User: The target is a STAS/SEC14 domain-containing protein from Gammaproteobacteria.

Target sequence: MQHSAHGSYIIEQQSNILLVDVQEPFNDVTAENYHQDIKQLIEKMTGEPWGSLITFRGSSVFTPDAEQQLRETTQYRQEKGMIAIAVVILNSAYADMQQMQLQRIYHDCQIEFHVFSDSEIAADWLNDFIEQANSLKNKQRKA

Starting minibinder: GPAVLEVLKKYVSDELWNILKRFLKNNPLFDYEINEDKGIVKIFVSPKVDLEDEDIREEVIAHTYFFTLQAALEQQ

The two are predicted to dock like this:
């Protein structure tokens, strides 16, 4: 079955952080478009640990097909060096539902995942986590 | 039409039960019948919803899926 895209996003890269701002609900077509759009940025960050800061604006949850696509694309991103995802949920009447769903999606991925109420705190946490990972990697190479 | 989901309070967490009630009171895509004394809620797609609108249909699917899966996981 062919679906139309639902939801929109804005993508920006700052250092080893992929910044994603998502507006409206996010379906499987949008998840695939998101994955394709970030491929070039991912290739620039592979080889060193990196993370995503994702801001969700709105009250929507993922469809079953979008959830499956996000599991698969998250595994791809993790294989390419993504170690952490920080999420901020804004303008939502159902943030607790969205957090429950995201926790289920990311539960089996080998990444660190946290939801924050504030984007500055989320960014600080993510930068610290990446810096710690870089420090450990450098110590292992010298041993 | 028929209920798309029936949730029994004794089989889900208090957290999910309260989330469901708040969701149903605030979401126009669904009609519901709550029996608080027996702890039963029945959920229907509102007959005013245009399911031929693909965006609306996707939204109904996503929310129905969320509650169906979460309730099923908690009943185990």
């Amino acid at each position: 079955m062919q679906h139309s895209a639902h939801g929109s996003y804005i993508i920006e890269q700052q250092s080893n952080i992929l910044l994603v701002d998502v507006q409206e609900p996010f379906n499987d077509v949008t998840a695939e478009n998101y994955h394709q759009d970030i491929k070039q940025l991912i290739e620039k960050m592979t080889g060193e640990p990196w993370g995503s800061l994702i801001t969700f604006r709105g009250s929507s949850v993922f469809t079953p097909d979008a959830e499956q696509q996000l599991r698969e694309t998250t595994q791809y991103r993790q294989e390419k060096g993504m170690i952490a995802i920080a999420v901020v949920i804004l303008n939502s009447a159902y943030a607790d539902m969205q957090q429950m769903q995201l926790q289920r999606i990311y539960h089996d991925c080998q990444i660190e995942f946290h939801v924050f109420s504030d984007s500055e705190i989320a960014a600080d946490w993510l930068n610290d986590f990446i810096e710690q990972a870089n420090s450990l990697k450098n110590k292992q190479r010298k041993a | 039409g028929p209920a798309v989901l029936e949730v029994l309070k004794k089989y889900v967490s208090d957290e999910l039960w309260n989330i469901l009630k708040r969701f149903l009171k605030n979401n126009p895509l669904f009609d519901y019948e709550i029996n608080e004394d027996k702890g039963i809620v029945k959920i229907f797609v509102s007959p005013k919803v245009d399911l031929e609108d693909e965006d609306i249909r996707e939204e109904v699917i996503a929310h129905t899926y969320f509650f169906t899966l979460q309730a099923a996981l908690e009943q185990q």

All structures and binding effects here are computed predictions, untested by experiment.

Is the binder variant A62->F an improvement over the starting design?

Model: No, it's predicted to be a large step backward. Binder A62, in helix 2, rests against target V61 and T63. With phenylalanine, no reliable bound arrangement emerges, suggesting that a ring cannot fit where the methyl group sits.

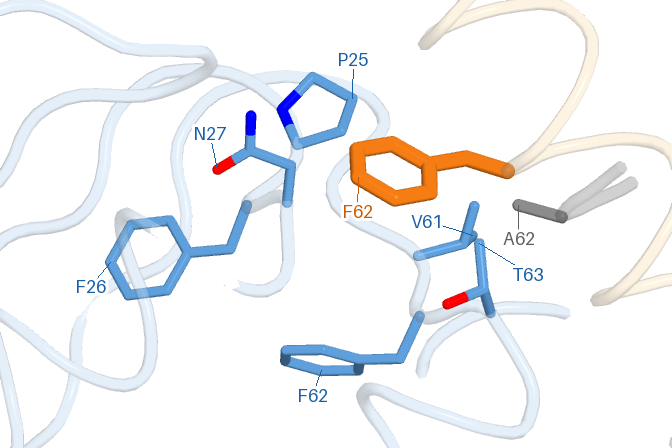
A62->F near target V61, F62 and T63, with the old side chain gray, the new one orange and target residues blue. The close-ups each come from a single predicted structure, whose polar contacts are dashed; the discussion ignores those that don't recur across predictions.

User: Is binding gained or reduced with I19->Y + F66->N?

Model: Greatly reduced, in the prediction. Binder I19, in helix 1, touches target D96 and M97, while F66, in helix 2, meets target M97, M100 and Q101. The variant has no dependable placement. Losing a ring against two methionines could be costly, but either replacement may be responsible.

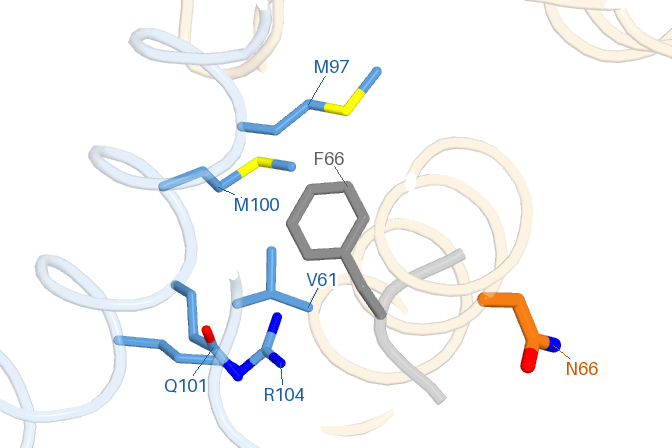
F66->N beside target M97, M100 and Q101.

User: Would swapping the running best for the R57->Y variant improve our hit?

Model: No, a major predicted setback. Binder R57, in helix 2, has no consistent target contact, yet the variant cannot be docked with confidence. The contacts don't explain this result.

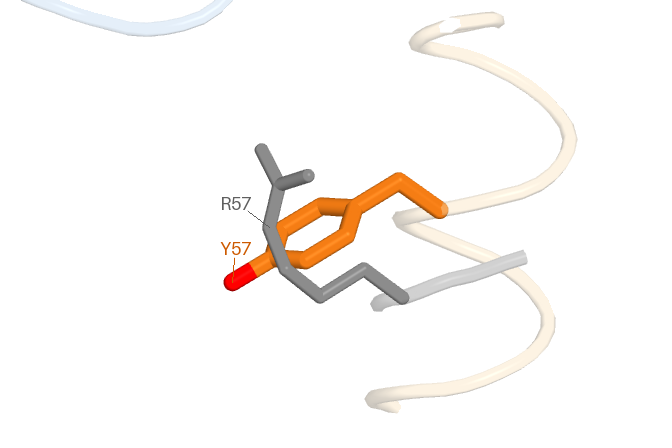
R57->Y, with no target residue close enough to draw.

User: Is the I19->L + E54->I variant an improvement over the running best?

Model: No, modeled binding is far worse. Binder I19 originally lies against target D96 and M97, and E54, in helix 2, hydrogen-bonds to target S4. Leucine changes the branching, and isoleucine's side chain cannot hydrogen-bond, but the new complex is uncertain and the two effects can't be separated.

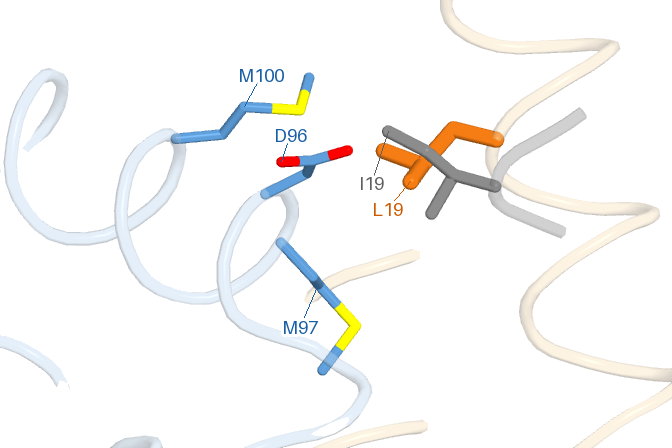
I19->L beside target D96, M97 and M100.

User: Is binding gained or reduced with N26->T + E58->Q?

Model: Gained, by a large predicted margin. In helix 1, binder N26 only grazes target Y94, whereas T26 hydrogen-bonds to it. In helix 2, binder E58 brushes target H3 and T63, whereas neutral Q58 settles against that threonine. Either firmer contact could help, and both replacements carry forward in the running best.

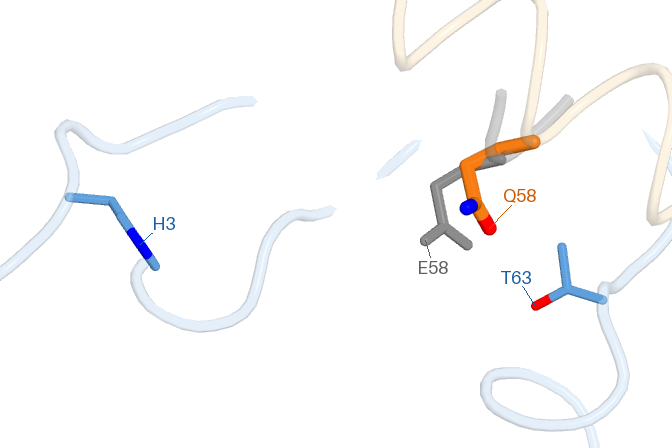
E58->Q with target H3 and T63.

User: Would adding H63->F to the running best improve our hit?

Model: Yes, a predicted improvement. Binder H63, in helix 2, touches only target V61; phenylalanine keeps that contact and also reaches target Y94 and M97. A nonpolar ring probably suits this hydrophobic patch better than polar histidine. F63 joins the running best.

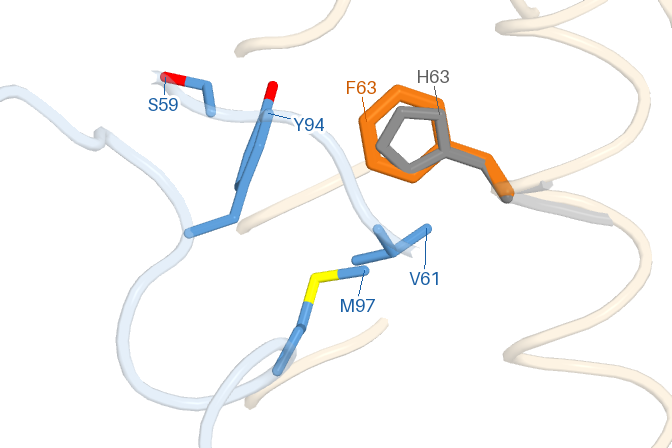
H63->F among target S59, V61, Y94 and M97.

User: Is the A62->I + Y65->Q variant an improvement over the running best?

Model: No, it's a big step backward in the prediction. Binder I62 retains target V61 and T63 and adds P25, while binder F66 gains target V61. However, binder Y65, in helix 2, lies across target T63, P64 and E67, hydrogen-bonding to the glutamate, and glutamine keeps only P64. That loss, crowding at position 62, or both may outweigh the added contacts.

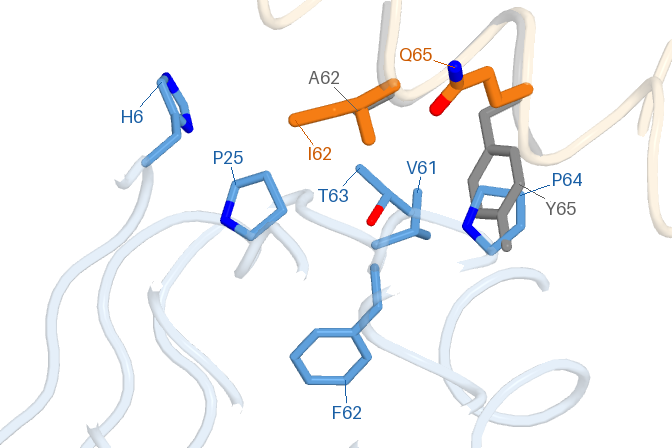
A62->I + Y65->Q near target P25, V61, T63 and P64, with the old binder laid onto the new pose.

User: Is binding gained or reduced with F66->L + Q70->Y?

Model: Sharply reduced, as modeled. Binder L66 keeps target M97 and Q101 but trades M100 for V61. In helix 2, binder Q70 touches target M100, and tyrosine adds M97. Binder A62 also gains target F62, and binder Y65 hydrogen-bonds to target R104. These gains don't explain the decline; leucine may fill the space less well, though its effect isn't isolated.

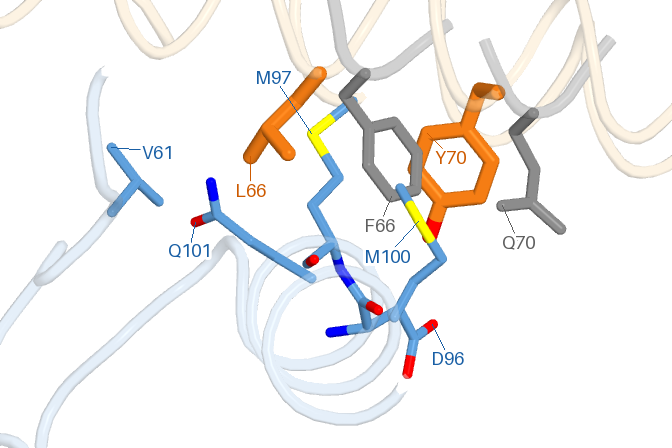
F66->L + Q70->Y beside target V61, M97, M100 and Q101.

User: Would swapping the running best for the F23->K variant improve our hit?

Model: No, a severe setback is expected. Binder F23, in helix 1, nestles against target Y94 and M97. Lysine leaves no convincing complex, plausibly because it removes aromatic packing and brings a charge to a hydrophobic surface.

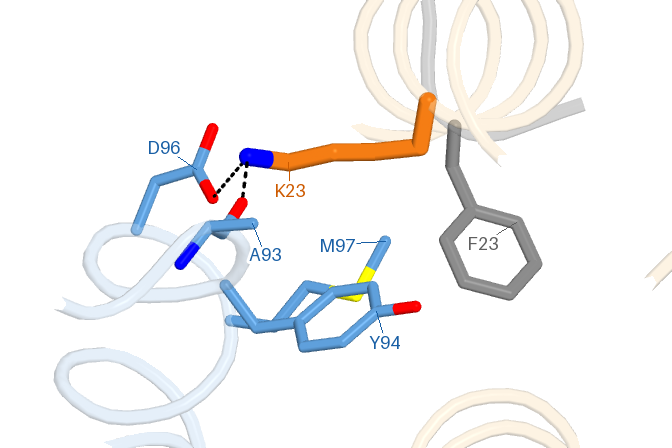
F23->K near target Y94, D96 and M97.

User: Is the A62->W variant an improvement over the running best?

Model: No, predicted binding is much weaker. Alanine fits against target V61 and T63, but with tryptophan the binder finds no trustworthy position. As with phenylalanine, bulk probably keeps the helix from approaching closely.

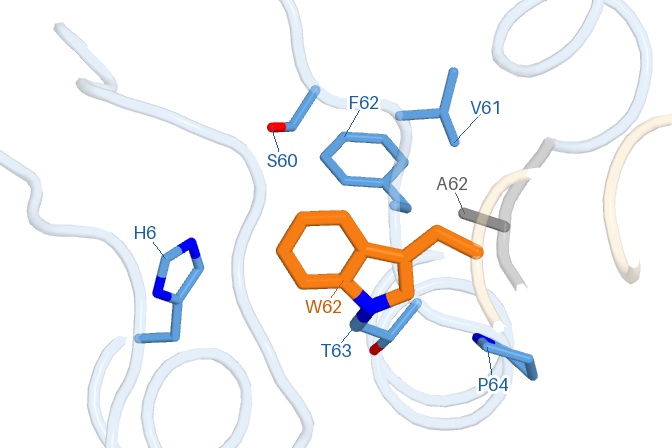
A62->W near target V61, F62, T63 and P64.

User: Is binding gained or reduced with I19->K + A62->L?

Model: Heavily reduced, according to the prediction. Binder I19 normally meets target D96 and M97, and binder A62 meets target V61 and T63; the variant's placement is too uncertain to assign contacts. Leucine may crowd position 62, though lysine could also contribute.

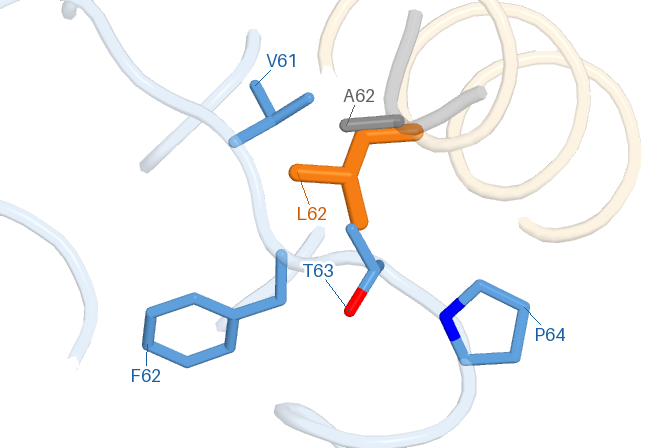
A62->L near target V61, F62 and T63, with the variant laid onto the earlier design's pose.

User: Would swapping the running best for the F63->R variant improve our hit?

Model: No, a large computed setback. Arginine keeps target V61 and hydrogen-bonds to the backbone of target S59, but gives up Y94 and M97. Binder N27 also loses its hydrogen bond to target Y94. The new polar contact apparently cannot make up for the ring's hydrophobic fit.

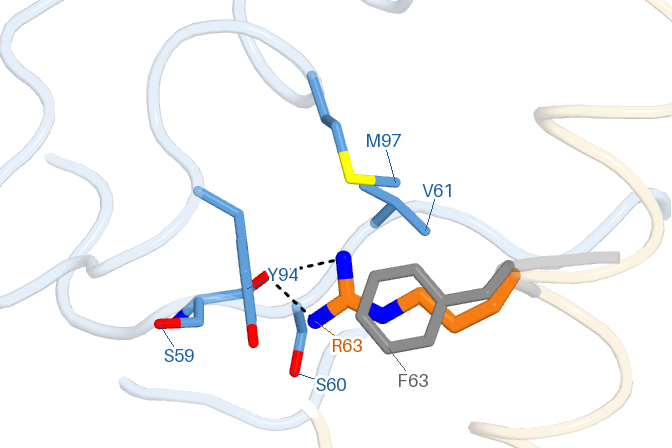
F63->R among target S59, V61, Y94 and M97.

User: Is the Y65->V variant an improvement over the running best?

Model: No, it's predicted to fall far behind. Valine still touches target P64 but loses T63 and E67, including the hydrogen bond. It seems too short to span this surface, and it has no hydroxyl to offer the glutamate.

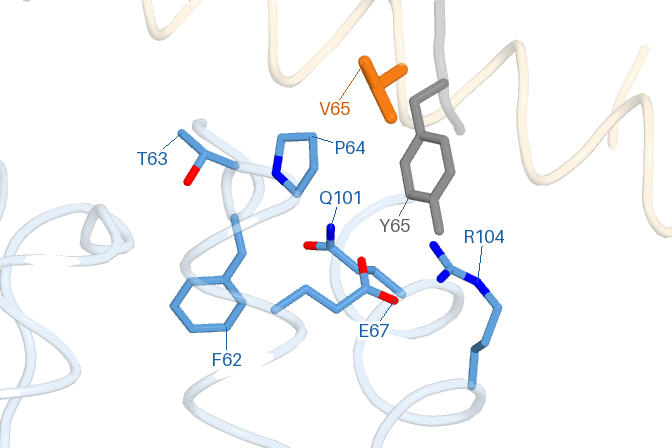
Y65->V beside target T63, P64 and E67.

User: Is binding gained or reduced with A62->Q?

Model: Reduced, with a steep predicted drop. Glutamine keeps target T63 but loses V61, and binder Y65 loses its hold on target T63 and E67. A larger residue here appears to disturb the packing a helical turn away.

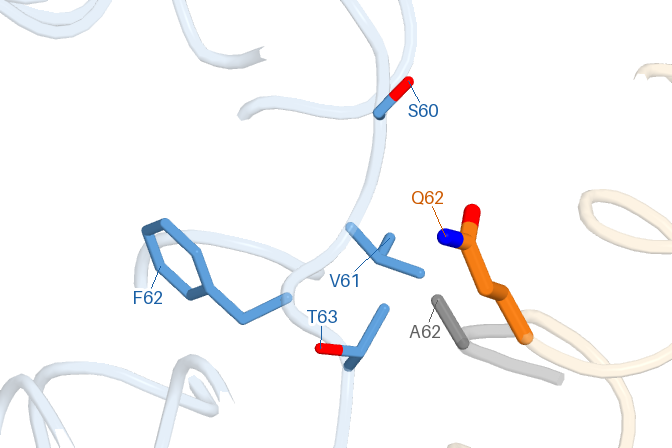
A62->Q near target V61, F62 and T63.

User: Would swapping the running best for the L69->V variant improve our hit?

Model: Yes, an improvement in modeled binding. At this helix 2 position, both leucine and valine lean on target R104, so the contacts alone don't explain the gain. The smaller side chain may sit more comfortably against the arginine. V69 carries forward.

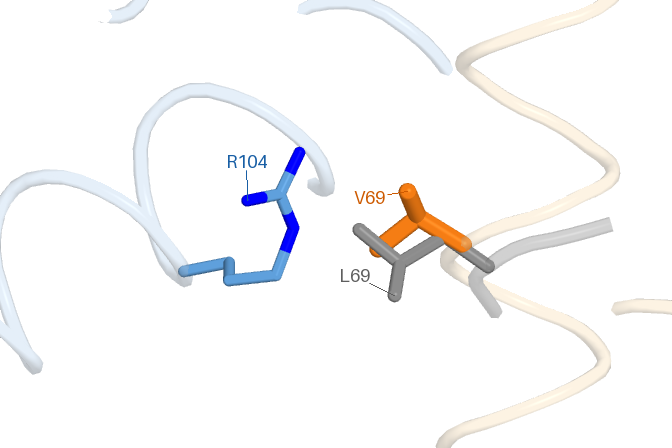
L69->V beside target R104.

User: Is the Y65->T variant an improvement over the running best?

Model: No, it's a large predicted step backward. Threonine retains target P64 but loses T63 and E67, and binder I61 also parts from target T63. A hydroxyl alone seems insufficient without tyrosine's reach and broad ring.

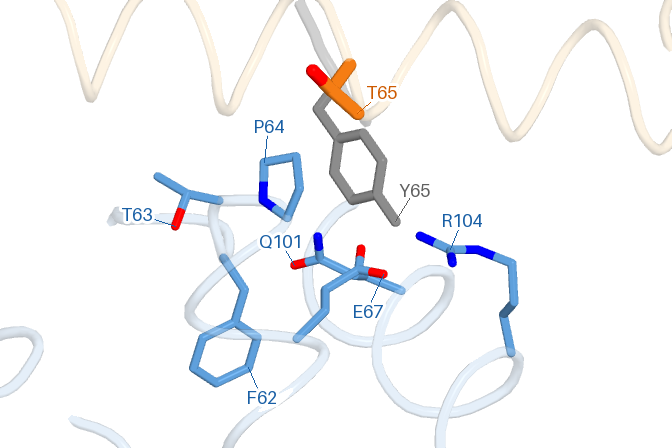
Y65->T beside target T63, P64 and E67.

User: Which design ranks best overall?

Model: The one carrying N26->T + E58->Q + H63->F + L69->V. It is predicted to bind far better than the start, with a confidently modeled interface.

Its sequence: GPAVLEVLKKYVSDELWNILKRFLKTNPLFDYEINEDKGIVKIFVSPKVDLEDEDIRQEVIAFTYFFTVQAALEQQ

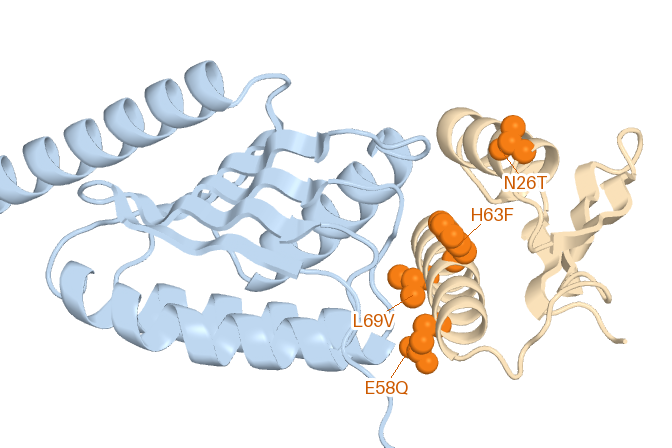
The whole final complex, with the target pale blue, the binder pale orange and side chains that differ from the start as orange spheres.

User: What does this target want from a binder?

Model: The predictions favor hydrophobic, largely aromatic packing around target M97, supplied by binder I19 and F23 in helix 1 and F63, F66 and F67 in helix 2. At binder position 63, phenylalanine bridges target V61, Y94 and M97 and outranks histidine and arginine. The case for binder I19 and F66 is less direct, since they change only alongside other residues, and F67 is never varied.

Against target V61 and T63, the predictions favor tiny alanine at binder position 62, with tyrosine at 65 reaching across target P64 to hydrogen-bond with E67. Beside target R104, valine is preferred to leucine at binder position 69. Binder T26 and Q58 are favored as a pair, although in the final model it is binder N27 that hydrogen-bonds to target Y94. Binder R22 adds a salt bridge to target D96.

To preserve predicted binding, avoid enlarging binder position 62, shortening 65, or putting a positive charge at 23 or 63. Avoid tyrosine at 57 too, even though the arginine there has no steady partner on the target.